Side-chain changes in a minibinder against a UPF0102 protein

The target was the UPF0102 protein HMF7854_08495 from Sphingomonadales, or possibly one domain of it. The site ran along a helix with arginines at one end and a stretch of leucines and a tryptophan beyond them, and extended onto a neighbouring strand and nearby loops.

Target sequence: MRDRVAAEVRGRRAEALAGLWLQLKGWRILARRVRVPGGEIDLVARRGRTLAFVEVKQRATAGAASYALDEPRLARVAAAAEQLAHRYGNGCDMIRIDVVYIVPGRLPRHQENVWSG

The starting design was an 87-residue minibinder: MDLVEDLVEVLLLLAPDLAGEIRRALRAYRRSGGRDAEGFFRRLAAAFARSGRYPRIRRLIEVHLRAARRGDRFTERSLVSRARDAR

Predicted starting complex, target first:
Amino acid sequence: MRDRVAAEVRGRRAEALAGLWLQLKGWRILARRVRVPGGEIDLVARRGRTLAFVEVKQRATAGAASYALDEPRLARVAAAAEQLAHRYGNGCDMIRIDVVYIVPGRLPRHQENVWSG
Amino acid sequence: MDLVEDLVEVLLLLAPDLAGEIRRALRAYRRSGGRDAEGFFRRLAAAFARSGRYPRIRRLIEVHLRAARRGDRFTERSLVSRARDAR
Repeated sequence: MRDRVAAEVRGRRAEALAGLWLQLKGWRILARRVRVPGGEIDLVARRGRTLAFVEVKQRATAGAASYALDEPRLARVAAAAEQLAHRYGNGCDMIRIDVVYIVPGRLPRHQENVWSG
Repeated sequence: MDLVEDLVEVLLLLAPDLAGEIRRALRAYRRSGGRDAEGFFRRLAAAFARSGRYPRIRRLIEVHLRAARRGDRFTERSLVSRARDAR
């Protein structure tokens, strides 16, 4: 019980940190934790004419192995994003999938456009 | 959940030259029992305005200061933009 609650709190905190980081980079957060049949989007964000569906990941350490992409997970995110693109994408000419990594004690790492379809 | 501590952690990494002012704002917020978000953001806005070095951070602080003046708590819900806050 306590371990599951602590993990959920850490997940919500990581998503909040990612949102703050994106705002500092000039993004507007349009929505959080958006659910659709078959998937969920952690953050929906826009900067100018770019819409990003953002997956948030926690990692214990920095480094290339920590930042390896999880293609099955990203495929589910992409399927969810496809269902949501018309809702959030008005006025955008770029719609992409991004990942934000949260590592304790380090600045978040934002990897842009990680899914080519 | 209240995001003030999380924001401070990020600001200390991005603006270490303002660490003293950031920590003073956090201490005042803690002394209020986590209830004075407006005072917290007002102190940060003043510090970042005097610095002149961090225009994007200053803009974000002003958005959240306006929200705090409306009575909004600073939570993950505050992160979702409103049209008038983007102006």

All structures and binding effects here were computed, and experiments might show something different. Each mutant was made from, and compared with, the best design at that point, which I call the incumbent. Changed residues always belong to the binder, and the partners they touched belong to the target.

The first mutant had lysine in place of Arg56, in the binder's fourth helix. The arginine hydrogen-bonded to the backbone of target Lys25 and lay near the like charge of target Arg47. As far as predicted binding went, the change was severely detrimental. The binder could no longer be placed reliably. Since lysine keeps the charge, arginine's reach or its broad guanidinium group probably mattered.

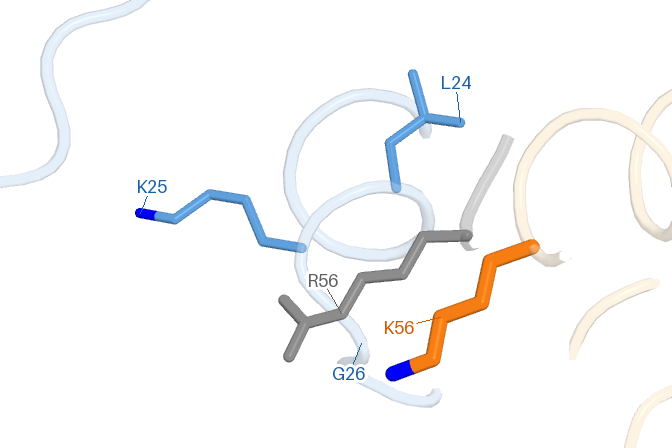
Lysine in place of Arg56 beside target Leu24, Lys25 and Gly26, with the old side chain gray, the new one orange and target residues blue. Each close-up shows one of several predicted models, with close polar atoms joined by dashes; only those that persist from model to model count as bonds in the text.

Two changes in the first helix came together: glutamate in place of Asp6 and glutamate in place of Leu14. Asp6 made a salt bridge with target Arg13 and touched Leu17, while Leu14 rested on Trp21 and Leu24. Carrying both, the binder was predicted to be greatly impaired relative to the incumbent. No dependable complex emerged. A charge against that hydrophobic pair is the obvious suspect, although neither change was tried alone.

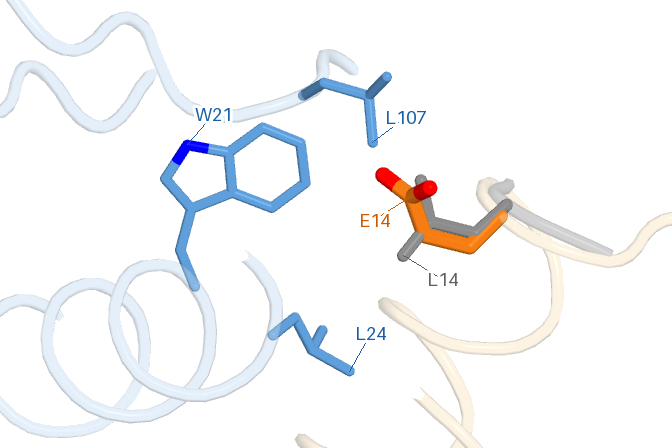
Glutamate in place of Leu14, overlaid on the earlier pose, with target Trp21, Leu24 and Leu107.

Next came asparagine in place of Leu79, a loop residue that lay against target Ala16, Gly19, Leu20 and Gln23 and hydrogen-bonded to Gln23 through its backbone. The model's answer was weaker binding, with an uncertain position on the target. Asparagine is close to leucine in shape, but its polar amide presumably suited this largely nonpolar patch poorly.

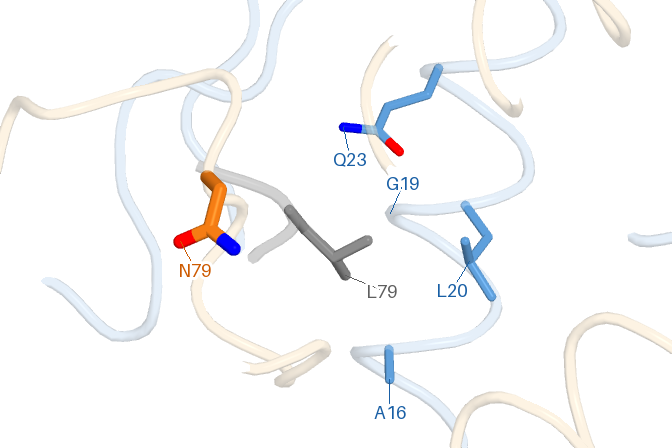
Asparagine in place of Leu79, overlaid on the earlier pose, with target Ala16, Gly19, Leu20 and Gln23.

Another mutant combined isoleucine in place of Asp6 with methionine in place of Ile57. The aspartate lay on target Arg13 and Leu17, and Ile57, in the fourth helix, touched Leu24. For modelled binding the pair was beneficial, and this mutant became the incumbent. Ile6 spanned target Arg13, Ala16, Leu17 and Leu20, while Met57 stayed on Leu24. Binder Glu9 took over the salt bridge to Arg13, and other contacts along the first helix shifted. Position 6 may have gained hydrophobic coverage while a neighbour looked after the charge, but the two changes cannot be credited separately.

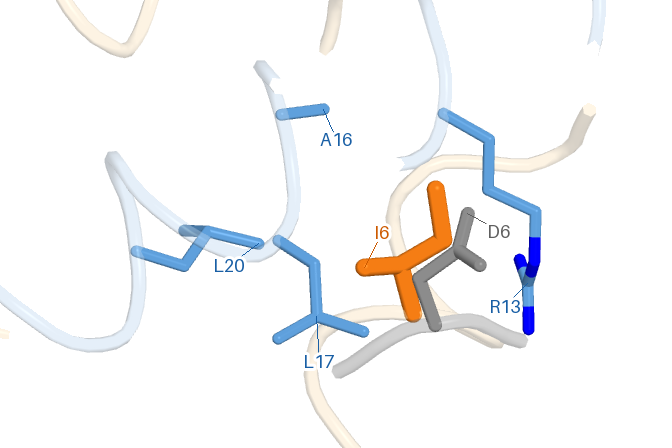
Isoleucine in place of Asp6, with target Arg13, Ala16, Leu17 and Leu20.

Methionine was then tried in place of Ile6, which covered those four target residues. With it, the binder was expected to bind far less well than the incumbent. Its placement became unreliable. Hydrophobicity alone was apparently insufficient, and compact, branched isoleucine may have fitted where a longer, flexible chain did not.

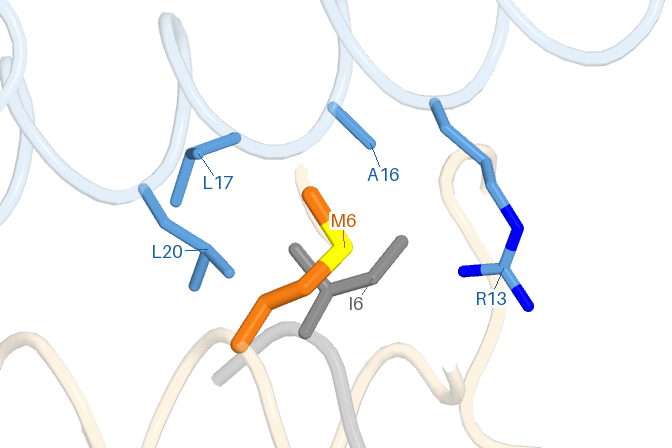
Methionine in place of Ile6, with target Arg13, Ala16, Leu17 and Leu20.

One helical turn along, aspartate went in place of Glu9, the salt-bridge partner of target Arg13. The prediction was impaired binding. Asp9 only grazed the arginine, and binder Ile6, Val10 and Leu13 each lost a contact. Being a methylene shorter, aspartate probably could not bring the same charge close enough.

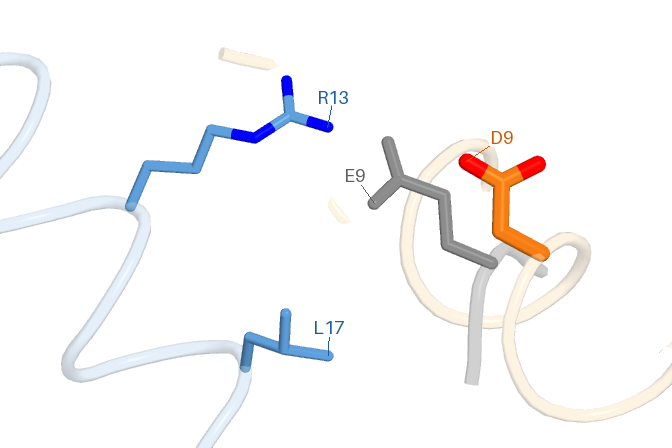
Aspartate in place of Glu9, with target Arg13 and Leu17.

The following mutant had glycine in place of Leu3, which in the incumbent leaned on target Leu20 from the start of the first helix. In terms of computed binding, this was strongly detrimental. Gly3 held no lasting contact. Although some new contacts formed elsewhere, binder Ile6 left target Leu20, and binder Val10 left Trp21 and Leu24. Removing the side chain, perhaps with some fraying at the flexible glycine, seems to have unseated the helix.

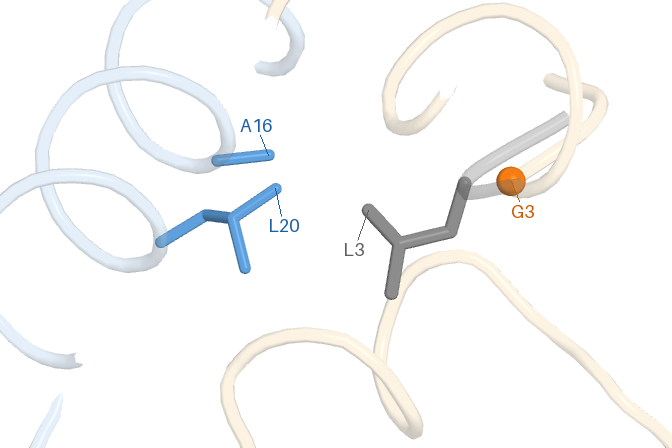
Glycine in place of Leu3, with target Ala16 and Leu20.

At the amino terminus, leucine went in place of Met1, which by then touched only target Arg13. Carrying leucine, the binder improved on the incumbent in predicted binding, and the change was kept. Leu1 lay against both Arg12 and Arg13. Arginine offers a nonpolar stalk beneath its charged tip, and the branched leucine may have settled on those stalks more readily.

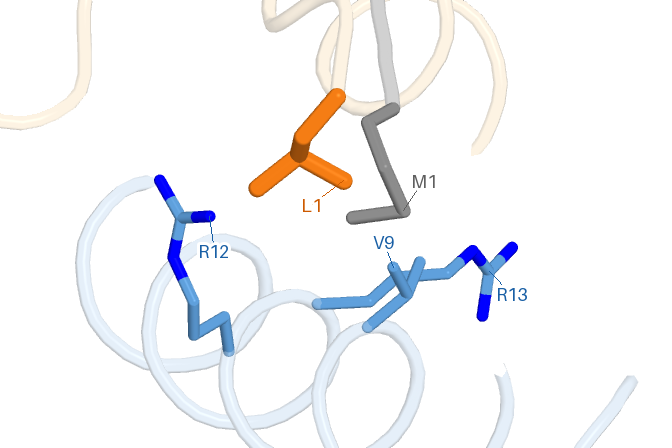
Leucine in place of Met1, with target Val9, Arg12 and Arg13.

Valine in place of Leu1 was then paired with asparagine in place of Val10. Leu1 covered the two arginines, and Val10, in the first helix, sat among target Leu17, Trp21 and Leu24. The model returned much poorer binding and no trustworthy arrangement of the two proteins. Burying an amide among hydrophobic residues was probably costly, though the shorter residue at position 1 may have contributed.

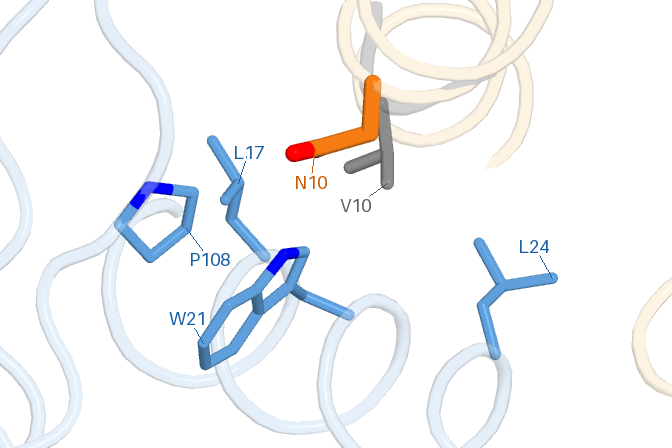
Asparagine in place of Val10, overlaid on the earlier pose, with target Leu17, Trp21, Leu24 and Pro108.

Another pair put glutamine in place of His64 and methionine in place of Glu76. His64, in the fourth helix, scarcely reached target Gln23, whereas the loop residue Glu76 formed salt bridges with Arg12 and Arg32. For predicted binding, the combination was highly detrimental. The complex was too uncertain to read contacts from. I would suspect the missing carboxylate first, but this mutant could not separate the two changes.

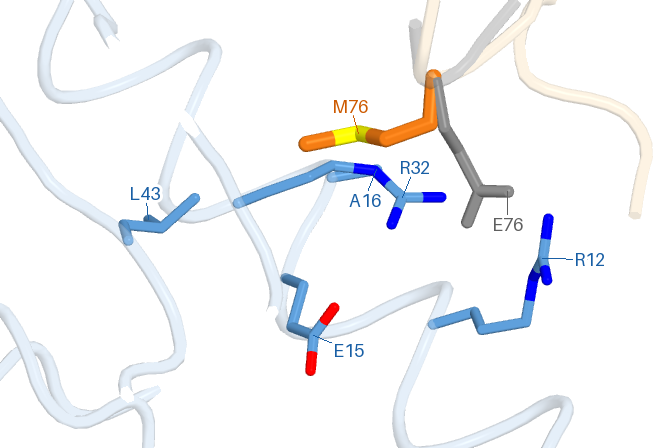
Methionine in place of Glu76, with target Arg12, Glu15, Ala16, Arg32 and Leu43.

Aspartate was next put in place of Leu1, which rested on target Arg12 and Arg13. With this change, the binder fell far below the incumbent in modelled binding. Asp1 made no persistent contact despite the nearby positive charges. Binder Ile6 also lost target Ala16 and Leu20, and binder Glu76 lost its bridge to Arg12. A short acid on a mobile terminus may simply have stayed in water, giving up leucine's packing for nothing.

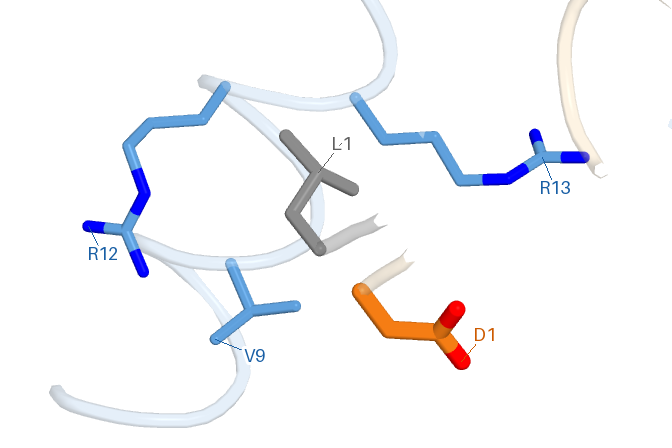
Aspartate in place of Leu1, with target Val9, Arg12 and Arg13.

Aspartate also went in place of Leu11, a first-helix residue touching target Leu24. The computed result was sharply impaired binding. Asp11 did not engage the target, binder Val10 and Leu14 both came off Leu24, and Leu14 lost Trp21 as well. A charged residue with poor helix propensity probably disturbed the whole hydrophobic cluster.

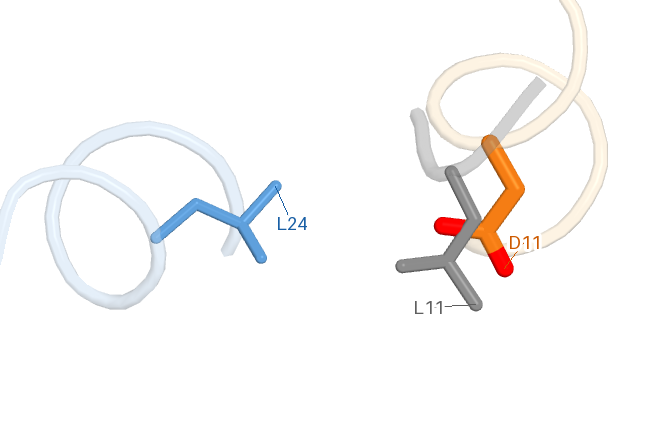
Aspartate in place of Leu11, with target Leu24.

Near the carboxyl terminus, glutamate was tried in place of Asp85, a loop residue that just brushed target Arg28. As far as predicted binding went, the change was about neutral, and the incumbent stayed. Glu85 found no stable partner, which suggests that this position lay outside the working interface.

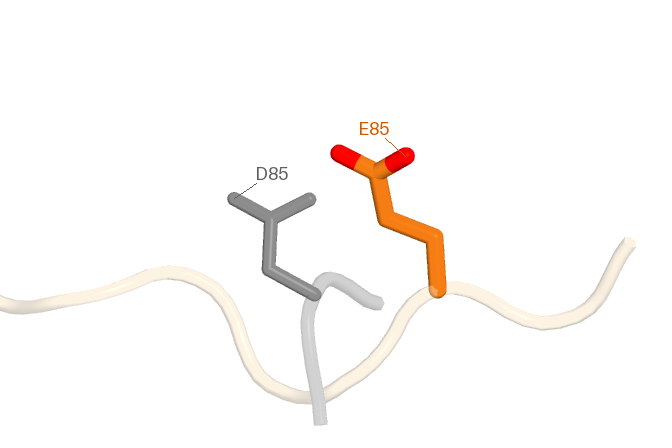
Glutamate in place of Asp85, with the old binder overlaid on the new pose and no target residue near enough to draw.

Valine then went in place of Glu76, the residue bridging target Arg12 and Arg32. Carrying valine, the binder was predicted to be much weaker than the incumbent. Val76 still touched Arg32, but both salt bridges were gone, and binder Ile6, Leu7 and Val10 each lost a hydrophobic contact. The charge pairing may have helped hold the first helix in position too.

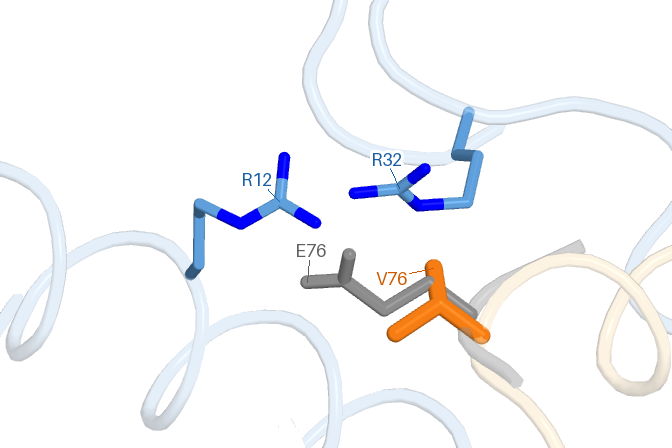
Valine in place of Glu76, with target Arg12 and Arg32.

Tyrosine in place of Glu76 set an aromatic ring where the acid had met those same arginines. The model indicated heavily impaired binding. Tyr76 hydrogen-bonded to target Glu15 and lay against Glu15, Ala16 and Arg32, while the first helix gave up contacts with Trp21 and Leu24. The new interactions apparently could not replace the salt bridges, a reading consistent with the valine and methionine mutants.

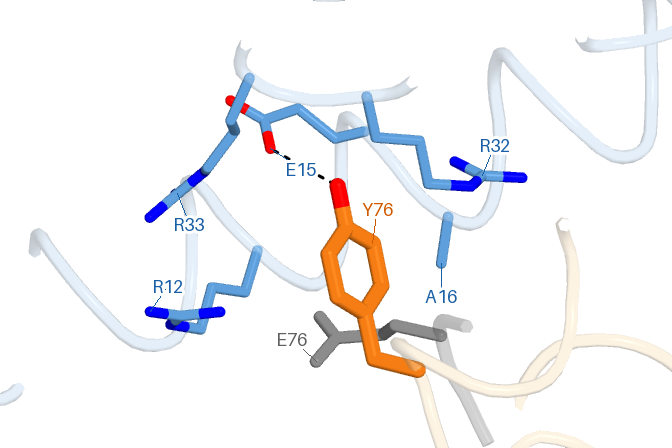
Tyrosine in place of Glu76, with target Arg12, Glu15, Ala16, Arg32 and Arg33.

Methionine in place of Leu60 came together with valine in place of Leu79. Leu60, in the fourth helix, touched target Gln23 and Leu24, while Leu79 now lay on Ala16, Leu20 and Arg32 and kept its backbone bond to Gln23. For computed binding, the pair was detrimental. Met60 retained the same partners. Val79 shifted to Gly19, Leu20 and Ile29 and lost the backbone bond, although binder His64 gained a hydrogen bond to Gln23. The altered loop seems the likelier cause, but neither change was isolated.

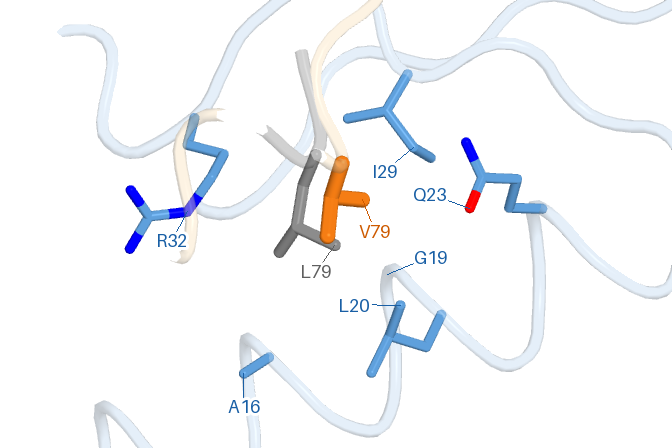
Valine in place of Leu79, with target Ala16, Gly19, Leu20, Gln23, Ile29 and Arg32.

Phenylalanine was also tried in place of Leu60, over target Gln23 and Leu24. With it, the binder was predicted to bind better than the incumbent, which it replaced. Phe60 kept both partners and reached target Leu20 as well. Binder Leu1 lost target Arg12 and binder Val80 lost Leu30, so the ring's wider coverage of the central leucines presumably outweighed those losses.

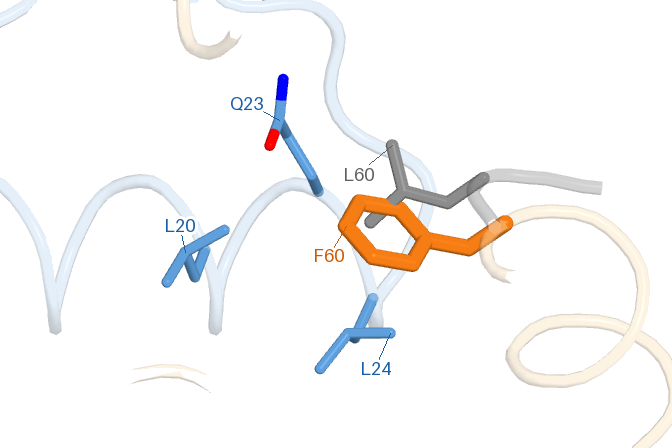
Phenylalanine in place of Leu60, with target Leu20, Gln23 and Leu24.

That mutant was the best overall. It carried leucine in place of Met1, isoleucine in place of Asp6, methionine in place of Ile57 and phenylalanine in place of Leu60. Its predicted binding was far better than that of the starting design, and its interface was modelled with confidence.

Final sequence: LDLVEILVEVLLLLAPDLAGEIRRALRAYRRSGGRDAEGFFRRLAAAFARSGRYPRMRRFIEVHLRAARRGDRFTERSLVSRARDAR

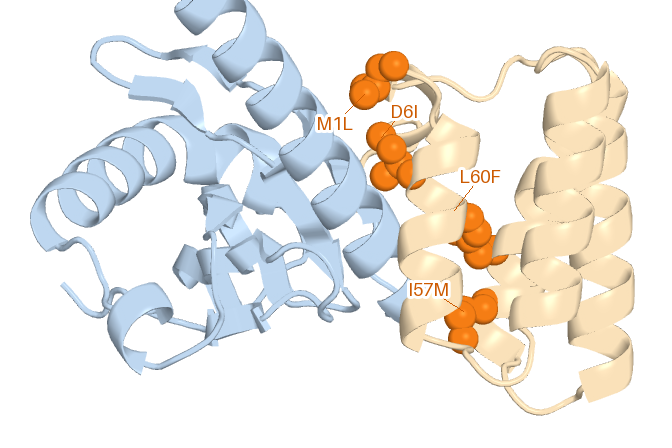
The whole final complex, with the target pale blue, the binder pale orange and side chains that differ from the start as orange spheres.

Taken together, the predictions favored a continuous hydrophobic face over target Ala16, Leu17, Leu20, Trp21 and Leu24. The binder supplied it with Leu3, Ile6, Leu7, Val10, Leu11 and Leu14 from the first helix, Met57 and Phe60 from the fourth, and Leu79 from the loop. Shape counted as well: the preferred residues were a branched isoleucine at position 6, an aromatic ring at 60, and leucine at 1 and 79.

Around that face, they favored glutamate at position 9 to reach target Arg13, glutamate at 76 to pair with Arg12 and Arg32, and arginine over lysine at 56. The best design also kept backbone hydrogen bonds from binder Leu79 to target Gln23 and from binder Ser81 to target Ile29. The models argued against polar, acidic or glycine residues in the hydrophobic face, an uncharged residue at 76, and aspartate at 1 or 9, where being near an arginine was not enough to make a salt bridge.